Changing a nanobody against a DUF3253 domain-containing protein

Target, a DUF3253 domain-containing protein: MSGMSQTDDLESAILRLAAERGAGRTICPSEAARAIGGDHPDGWGPLMQPIRRIAVRLMKEGRIIITRKGRPVDPDDFRGVYRLSLPSSE

Starting nanobody, numbered sequentially along its chain: QVQLQESGGGLVQAGGSLRLSCAASGSTFSIELMGWYRQAPGKEREQVAGILNNGKTFYADSVKGRFTISRDNDTVYLQMNSLKPEDTAVYYCAAYALLGGDPPRLYRYWGQGTQVTVSS

In silico complex, binder last:
Amino acid sequence: MSGMSQTDDLESAILRLAAERGAGRTICPSEAARAIGGDHPDGWGPLMQPIRRIAVRLMKEGRIIITRKGRPVDPDDFRGVYRLSLPSSE
Amino acid sequence: QVQLQESGGGLVQAGGSLRLSCAASGSTFSIELMGWYRQAPGKEREQVAGILNNGKTFYADSVKGRFTISRDNDTVYLQMNSLKPEDTAVYYCAAYALLGGDPPRLYRYWGQGTQVTVSS
Repeated sequence: MSGMSQTDDLESAILRLAAERGAGRTICPSEAARAIGGDHPDGWGPLMQPIRRIAVRLMKEGRIIITRKGRPVDPDDFRGVYRLSLPSSE
Repeated sequence: QVQLQESGGGLVQAGGSLRLSCAASGSTFSIELMGWYRQAPGKEREQVAGILNNGKTFYADSVKGRFTISRDNDTVYLQMNSLKPEDTAVYYCAAYALLGGDPPRLYRYWGQGTQVTVSS
């Protein structure tokens, strides 16, 4: 799997899973990682860094929001467990 | 429901300044993040600046040192200095609020947009 293909697959997984979860609700980034890398930690674990970078870019495009403990984060300065949301609109 | 009203856009010469403002109003809500995005013709929408409920700010690299975001209650401001032609875009205010339920859901509201045109 090429690097370009992997990035596209991870982005698509993030957007698909967030949409499936429902607007305004959240997913764990490991859900996207498992969707691409499988259920074994050796497969999905290495995908967590690329997913974080993709999530930051998607937030800066206004497409998703990154949250910690239910609250939006600074996309350039957050640490620890986070979740991803496709925000609800009126 | 949150409503956003933007103002302050217009035409300005390169090197000039503009100040955008965006007032949020509506029913009871907890606004966790307010910010500005912009979109130029044929380009993807991009983040310009954001300010969290705790006052922390963040900026796109392309505007750091030139733009300053600030917030007074539910009104957010964007001071734009040293404007360049590449800053020409429609600027959108955005607000993110936690509403409803257990768990609460995250909502995002957009303003109608205000045009900023920087001539050389």

Every structure and binding outcome here is computed rather than measured.

Problem. Can Y107->E in the binder's CDR3 be regarded as beneficial for predicted binding?

Solution. No, it is highly detrimental. Y107 rests against target S88 and E90, whereas the variant has no reliable pose. Repulsion from E90 and loss of the ring may both contribute.

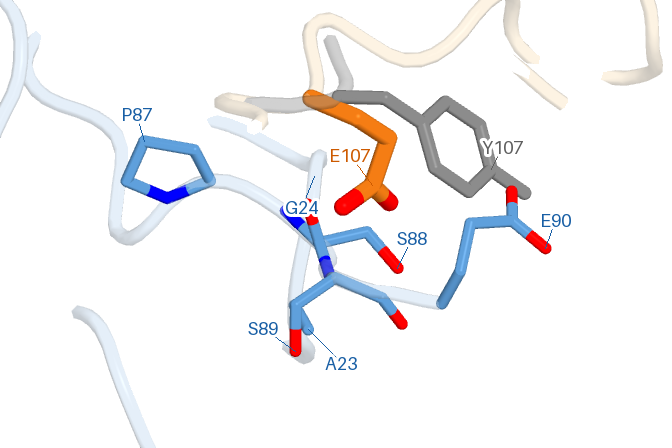
Y107->E overlaid on the parent pose, with the old side chain gray, the new one orange and target residues, including S88 and E90, blue. Throughout, dashed lines are the polar contacts of just the one model drawn; the discussion ignores those that don't recur across predictions.

Problem. After L106->D, is the binder expected to attach better?

Solution. No, far less well. L106 touches target I65 and forms backbone hydrogen bonds with target G24 and S88. The variant cannot be placed confidently, perhaps because a charge suits nonpolar I65 poorly.

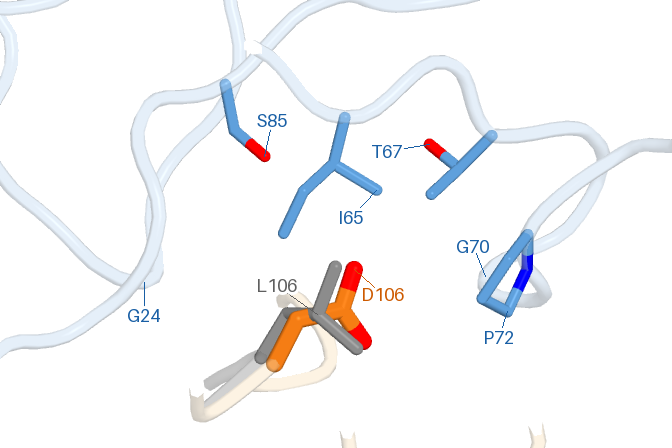
L106->D beside target G24 and I65.

Problem. Is Y59->I in CDR2 a gain or a loss for predicted binding?

Solution. Seemingly a gain, and this design becomes the parent sequence. Y59 only grazes target D76, and isoleucine makes no lasting contact. Binder Y37 gains contact with target E61, so the benefit may be indirect.

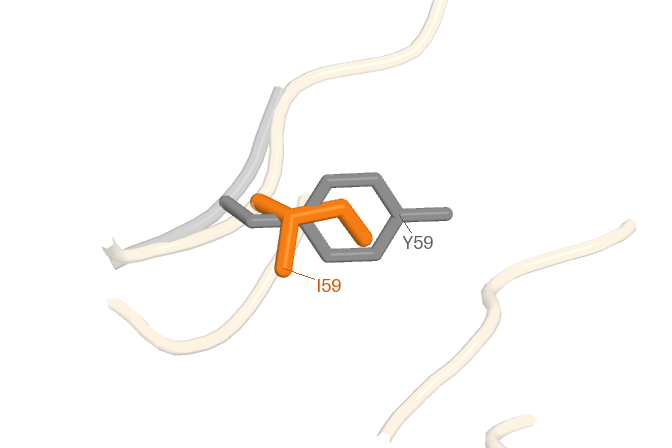
Y59->I, with no target residue close enough to draw.

Problem. Are R105->Y and Y107->L together predicted to strengthen or weaken binding?

Solution. They are predicted to weaken it greatly. Y105 still touches target G24 but lacks arginine's contact with target R25 and hydrogen bond to the target's A23 backbone. L107 keeps tyrosine's partners and adds target S89, yet binder L106 loses its backbone bond to target S88. The lost bonds may outweigh the added packing.

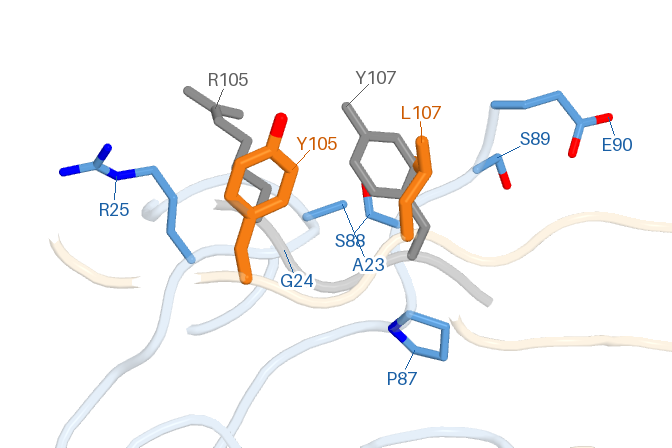
R105->Y and Y107->L near target A23, G24 and S88.

Problem. Can L33->I with Y96->T be considered beneficial in the model?

Solution. No, the pair is very detrimental. I33 keeps leucine's contact with target P72 and adds I65. However, Y96 lies against target I65 and P87, while the smaller threonine merely brushes P87. Binder Y37 also loses its hydrogen bond to the target's M59 backbone.

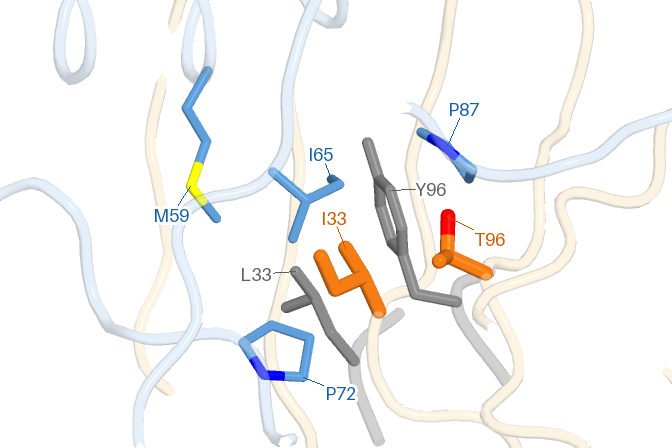
L33->I and Y96->T near target I65, P72 and P87.

Problem. After Y107->N and R108->L, is attachment predicted to improve?

Solution. No, it worsens sharply. N107 hydrogen-bonds to target S88 but gives up E90. L108 still touches target P87 but lacks arginine's hydrogen bonds to the target backbone at G62 and S88. Binder L106 loses both backbone bonds too, suggesting that CDR3 has loosened.

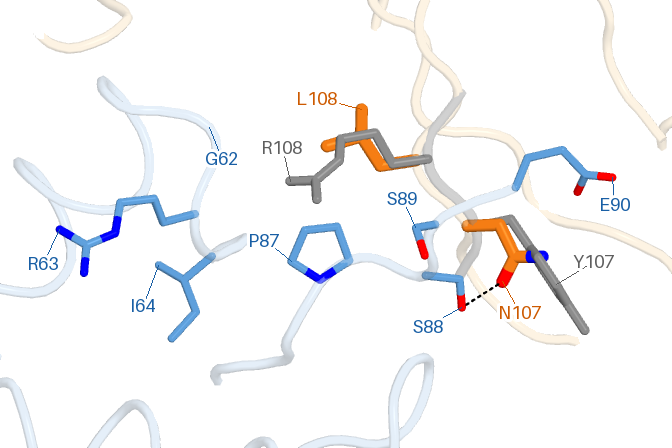
Y107->N and R108->L near target G62, P87 and S88.

Problem. Is E32->F in CDR1 a gain or a loss for modelled binding?

Solution. Seemingly a large loss. E32 sits against target R71 and P72, and phenylalanine yields no dependable pose. The positive R71 probably favors an acidic neighbor.

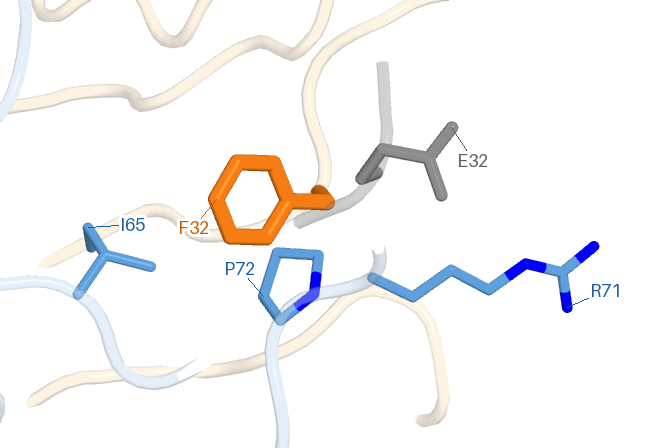
E32->F beside target R71 and P72.

Problem. Is N53->S with R108->V predicted to strengthen or weaken binding?

Solution. It is predicted to strengthen it, and both changes enter the parent sequence. N53 has no stable contact, whereas serine hydrogen-bonds to target R71. V108 gives up the bond to target G62, but keeps the P87 contact and S88 backbone bond and also touches S89. Either change could account for the gain.

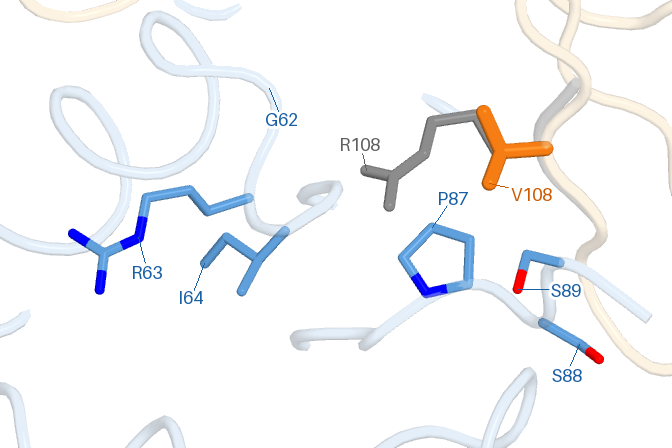
R108->V beside target P87, S88 and S89.

Problem. Can L33->F with Y96->F be regarded as helpful for predicted engagement?

Solution. No, it is very harmful. L33 meets target P72 and Y96 meets target I65 and P87, but the variant finds no convincing pose. Added bulk at 33 or the missing hydroxyl at 96 could be responsible.

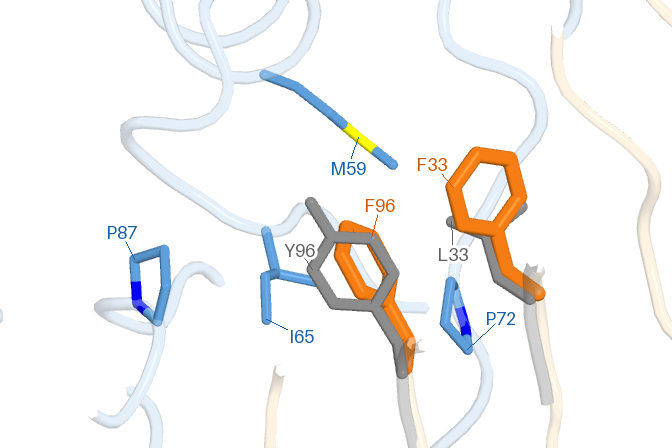
L33->F and Y96->F near target I65, P72 and P87.

Problem. After F29->S and L106->I, is the binder expected to attach better?

Solution. Yes, and the parent sequence takes both changes. Neither residue at binder position 29 contacts the target steadily. I106 keeps leucine's backbone bonds and contact with target I65 but no longer touches P87, while binder S53 loses its bond to target R71. These contacts do not explain the gain.

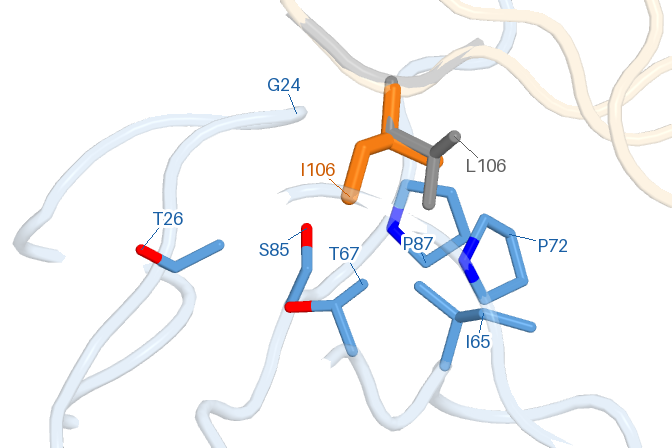
L106->I among target G24, I65 and P87.

Problem. Is L33->R with L98->F a predicted gain or loss?

Solution. Seemingly a heavy loss, with no trustworthy pose. In the parent sequence, L33 rests on target P72 and L98 skims target G70. A charge beside proline may be unfavorable, though the larger ring at 98 could also matter.

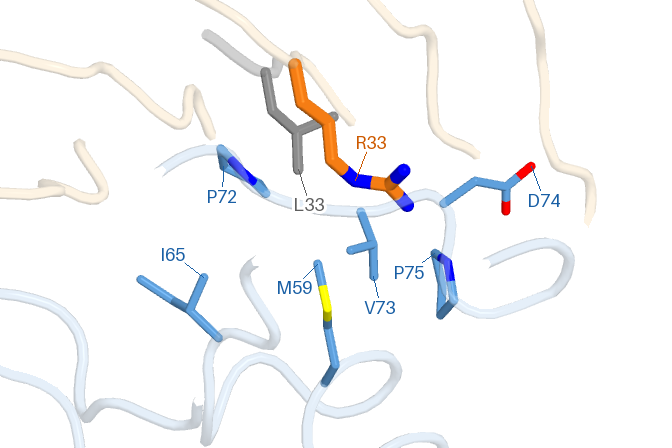
L33->R near target I65 and P72.

Problem. Are L52->I and P104->S predicted to strengthen or weaken binding?

Solution. They are predicted to weaken it severely. L52 contacts target V73 and P104 just reaches target G24, while the variant's placement is uncertain. Altered branching at 52 might spoil the fit, or losing proline might make CDR3 too flexible.

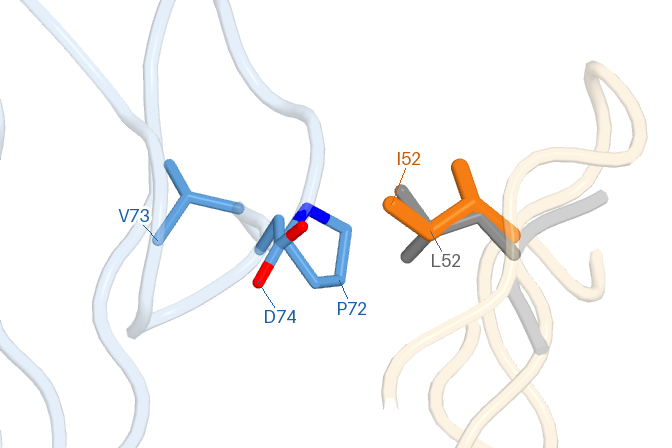
L52->I beside target P72, V73 and D74.

Problem. Can L33->Y with Y107->R be counted as beneficial for computed binding?

Solution. No, it is strongly detrimental, and no reliable pose emerges. The changes replace the side chains lying against target P72 and against target S88 and E90, respectively. Any attraction between arginine and E90 appears insufficient to rescue the pair.

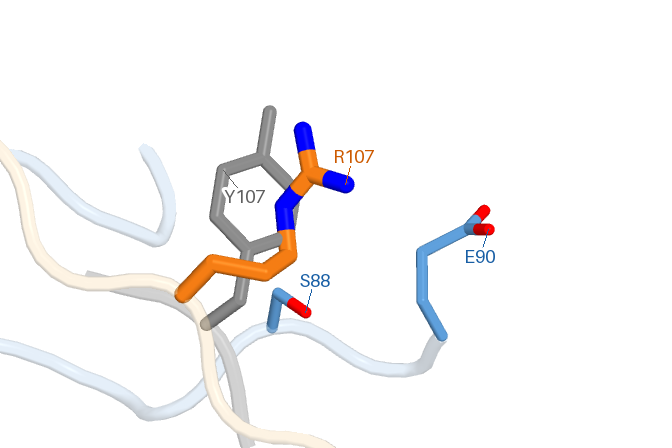
Y107->R beside target S88 and E90.

Problem. After the reversal I106->L, is the binder predicted to attach better?

Solution. No, about as before, so the parent sequence keeps isoleucine. Leucine preserves both backbone bonds and the contact with target I65 and adds P87, while binder S53 regains its bond to target R71. The tie suggests that F29->S drove the earlier gain.

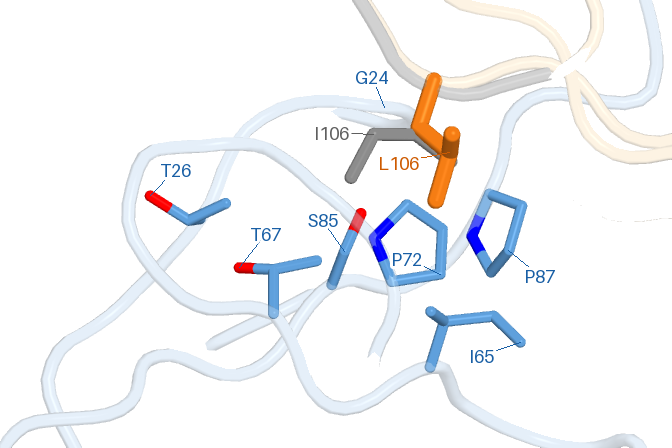
I106->L among target G24, I65 and P87.

Problem. Is I106->R a gain or a loss for predicted binding?

Solution. Seemingly a large loss. Arginine keeps the backbone bond to target S88, shifts the other from G24 to A23, bonds to the G70 backbone and touches P87, but leaves I65. Binder Y37 and R45 lose hydrogen bonds to target M59 and G62, respectively. New polar contacts apparently cannot replace a nonpolar fit here.

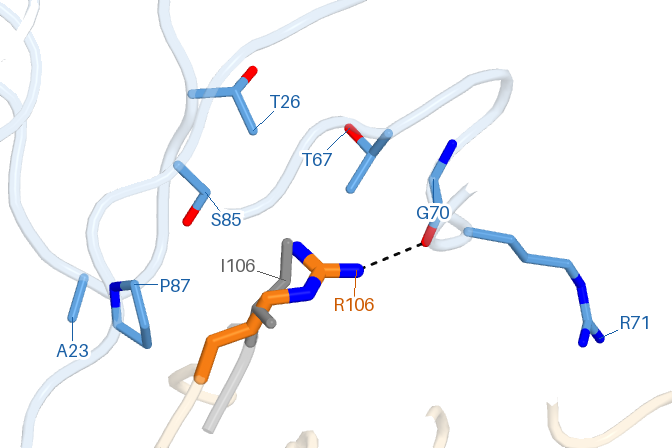
I106->R near target A23, G70 and P87.

Problem. Is L33->I with Y96->K predicted to strengthen or weaken binding?

Solution. It is predicted to weaken it greatly, leaving no credible pose. The original residues cover nonpolar target P72, I65 and P87, which probably suit lysine poorly, although L33->I may share the blame.

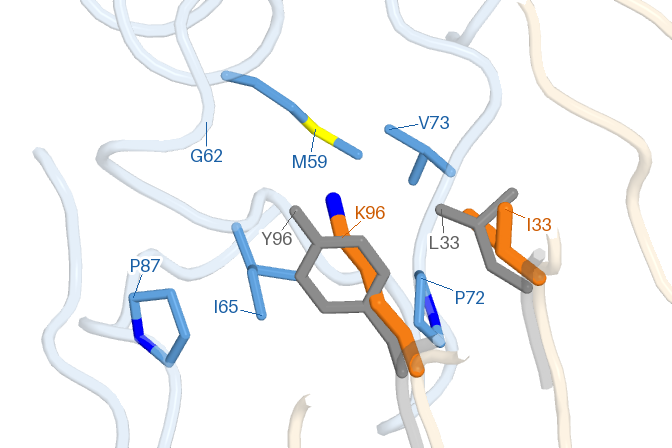
L33->I and Y96->K near target I65, P72 and P87.

The best design carries F29->S, N53->S, Y59->I, L106->I and R108->V. Its interface is confidently modelled, and it is predicted to bind far better than the starting nanobody.

Final sequence: QVQLQESGGGLVQAGGSLRLSCAASGSTSSIELMGWYRQAPGKEREQVAGILSNGKTFIADSVKGRFTISRDNDTVYLQMNSLKPEDTAVYYCAAYALLGGDPPRIYVYWGQGTQVTVSS

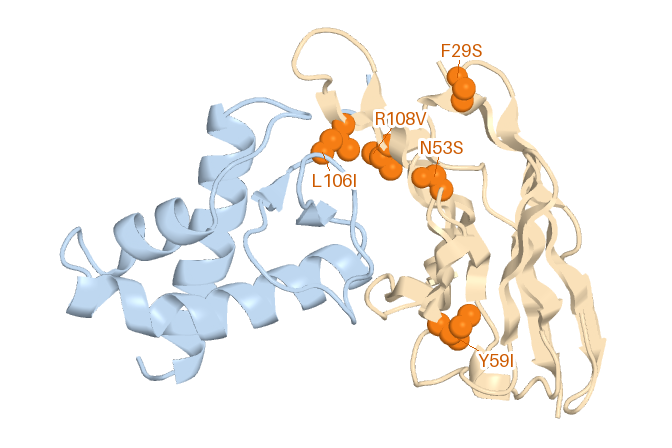
The final complex, with the target pale blue, the binder pale orange and the changed side chains as orange spheres.

The predictions favor a CDR3 whose backbone pairs with target G24 and S88 through binder positions 106 and 108. They prefer leucine or isoleucine at 106, against target I65, and tyrosine at 107, against target S88 and E90. Valine fits at 108. Outside the steady contacts, isoleucine at 59 and probably serine at 29 help.

Binder E32 is best kept acidic beside target R71. The favored designs also keep L33 on target P72, L52 on target V73 and Y96 on target I65 and P87, though these positions are changed only in pairs. Other contacts persist untested: framework Y37, R45 and Q47 meet the target backbone from M59 to G62, binder K56 forms salt bridges with target D74 and D77, and binder F58 covers target D74 and P75.

The predictions argue against either charge at binder position 106, glutamate at 107, phenylalanine at 32 and changes that break the backbone pairing of CDR3 with the target.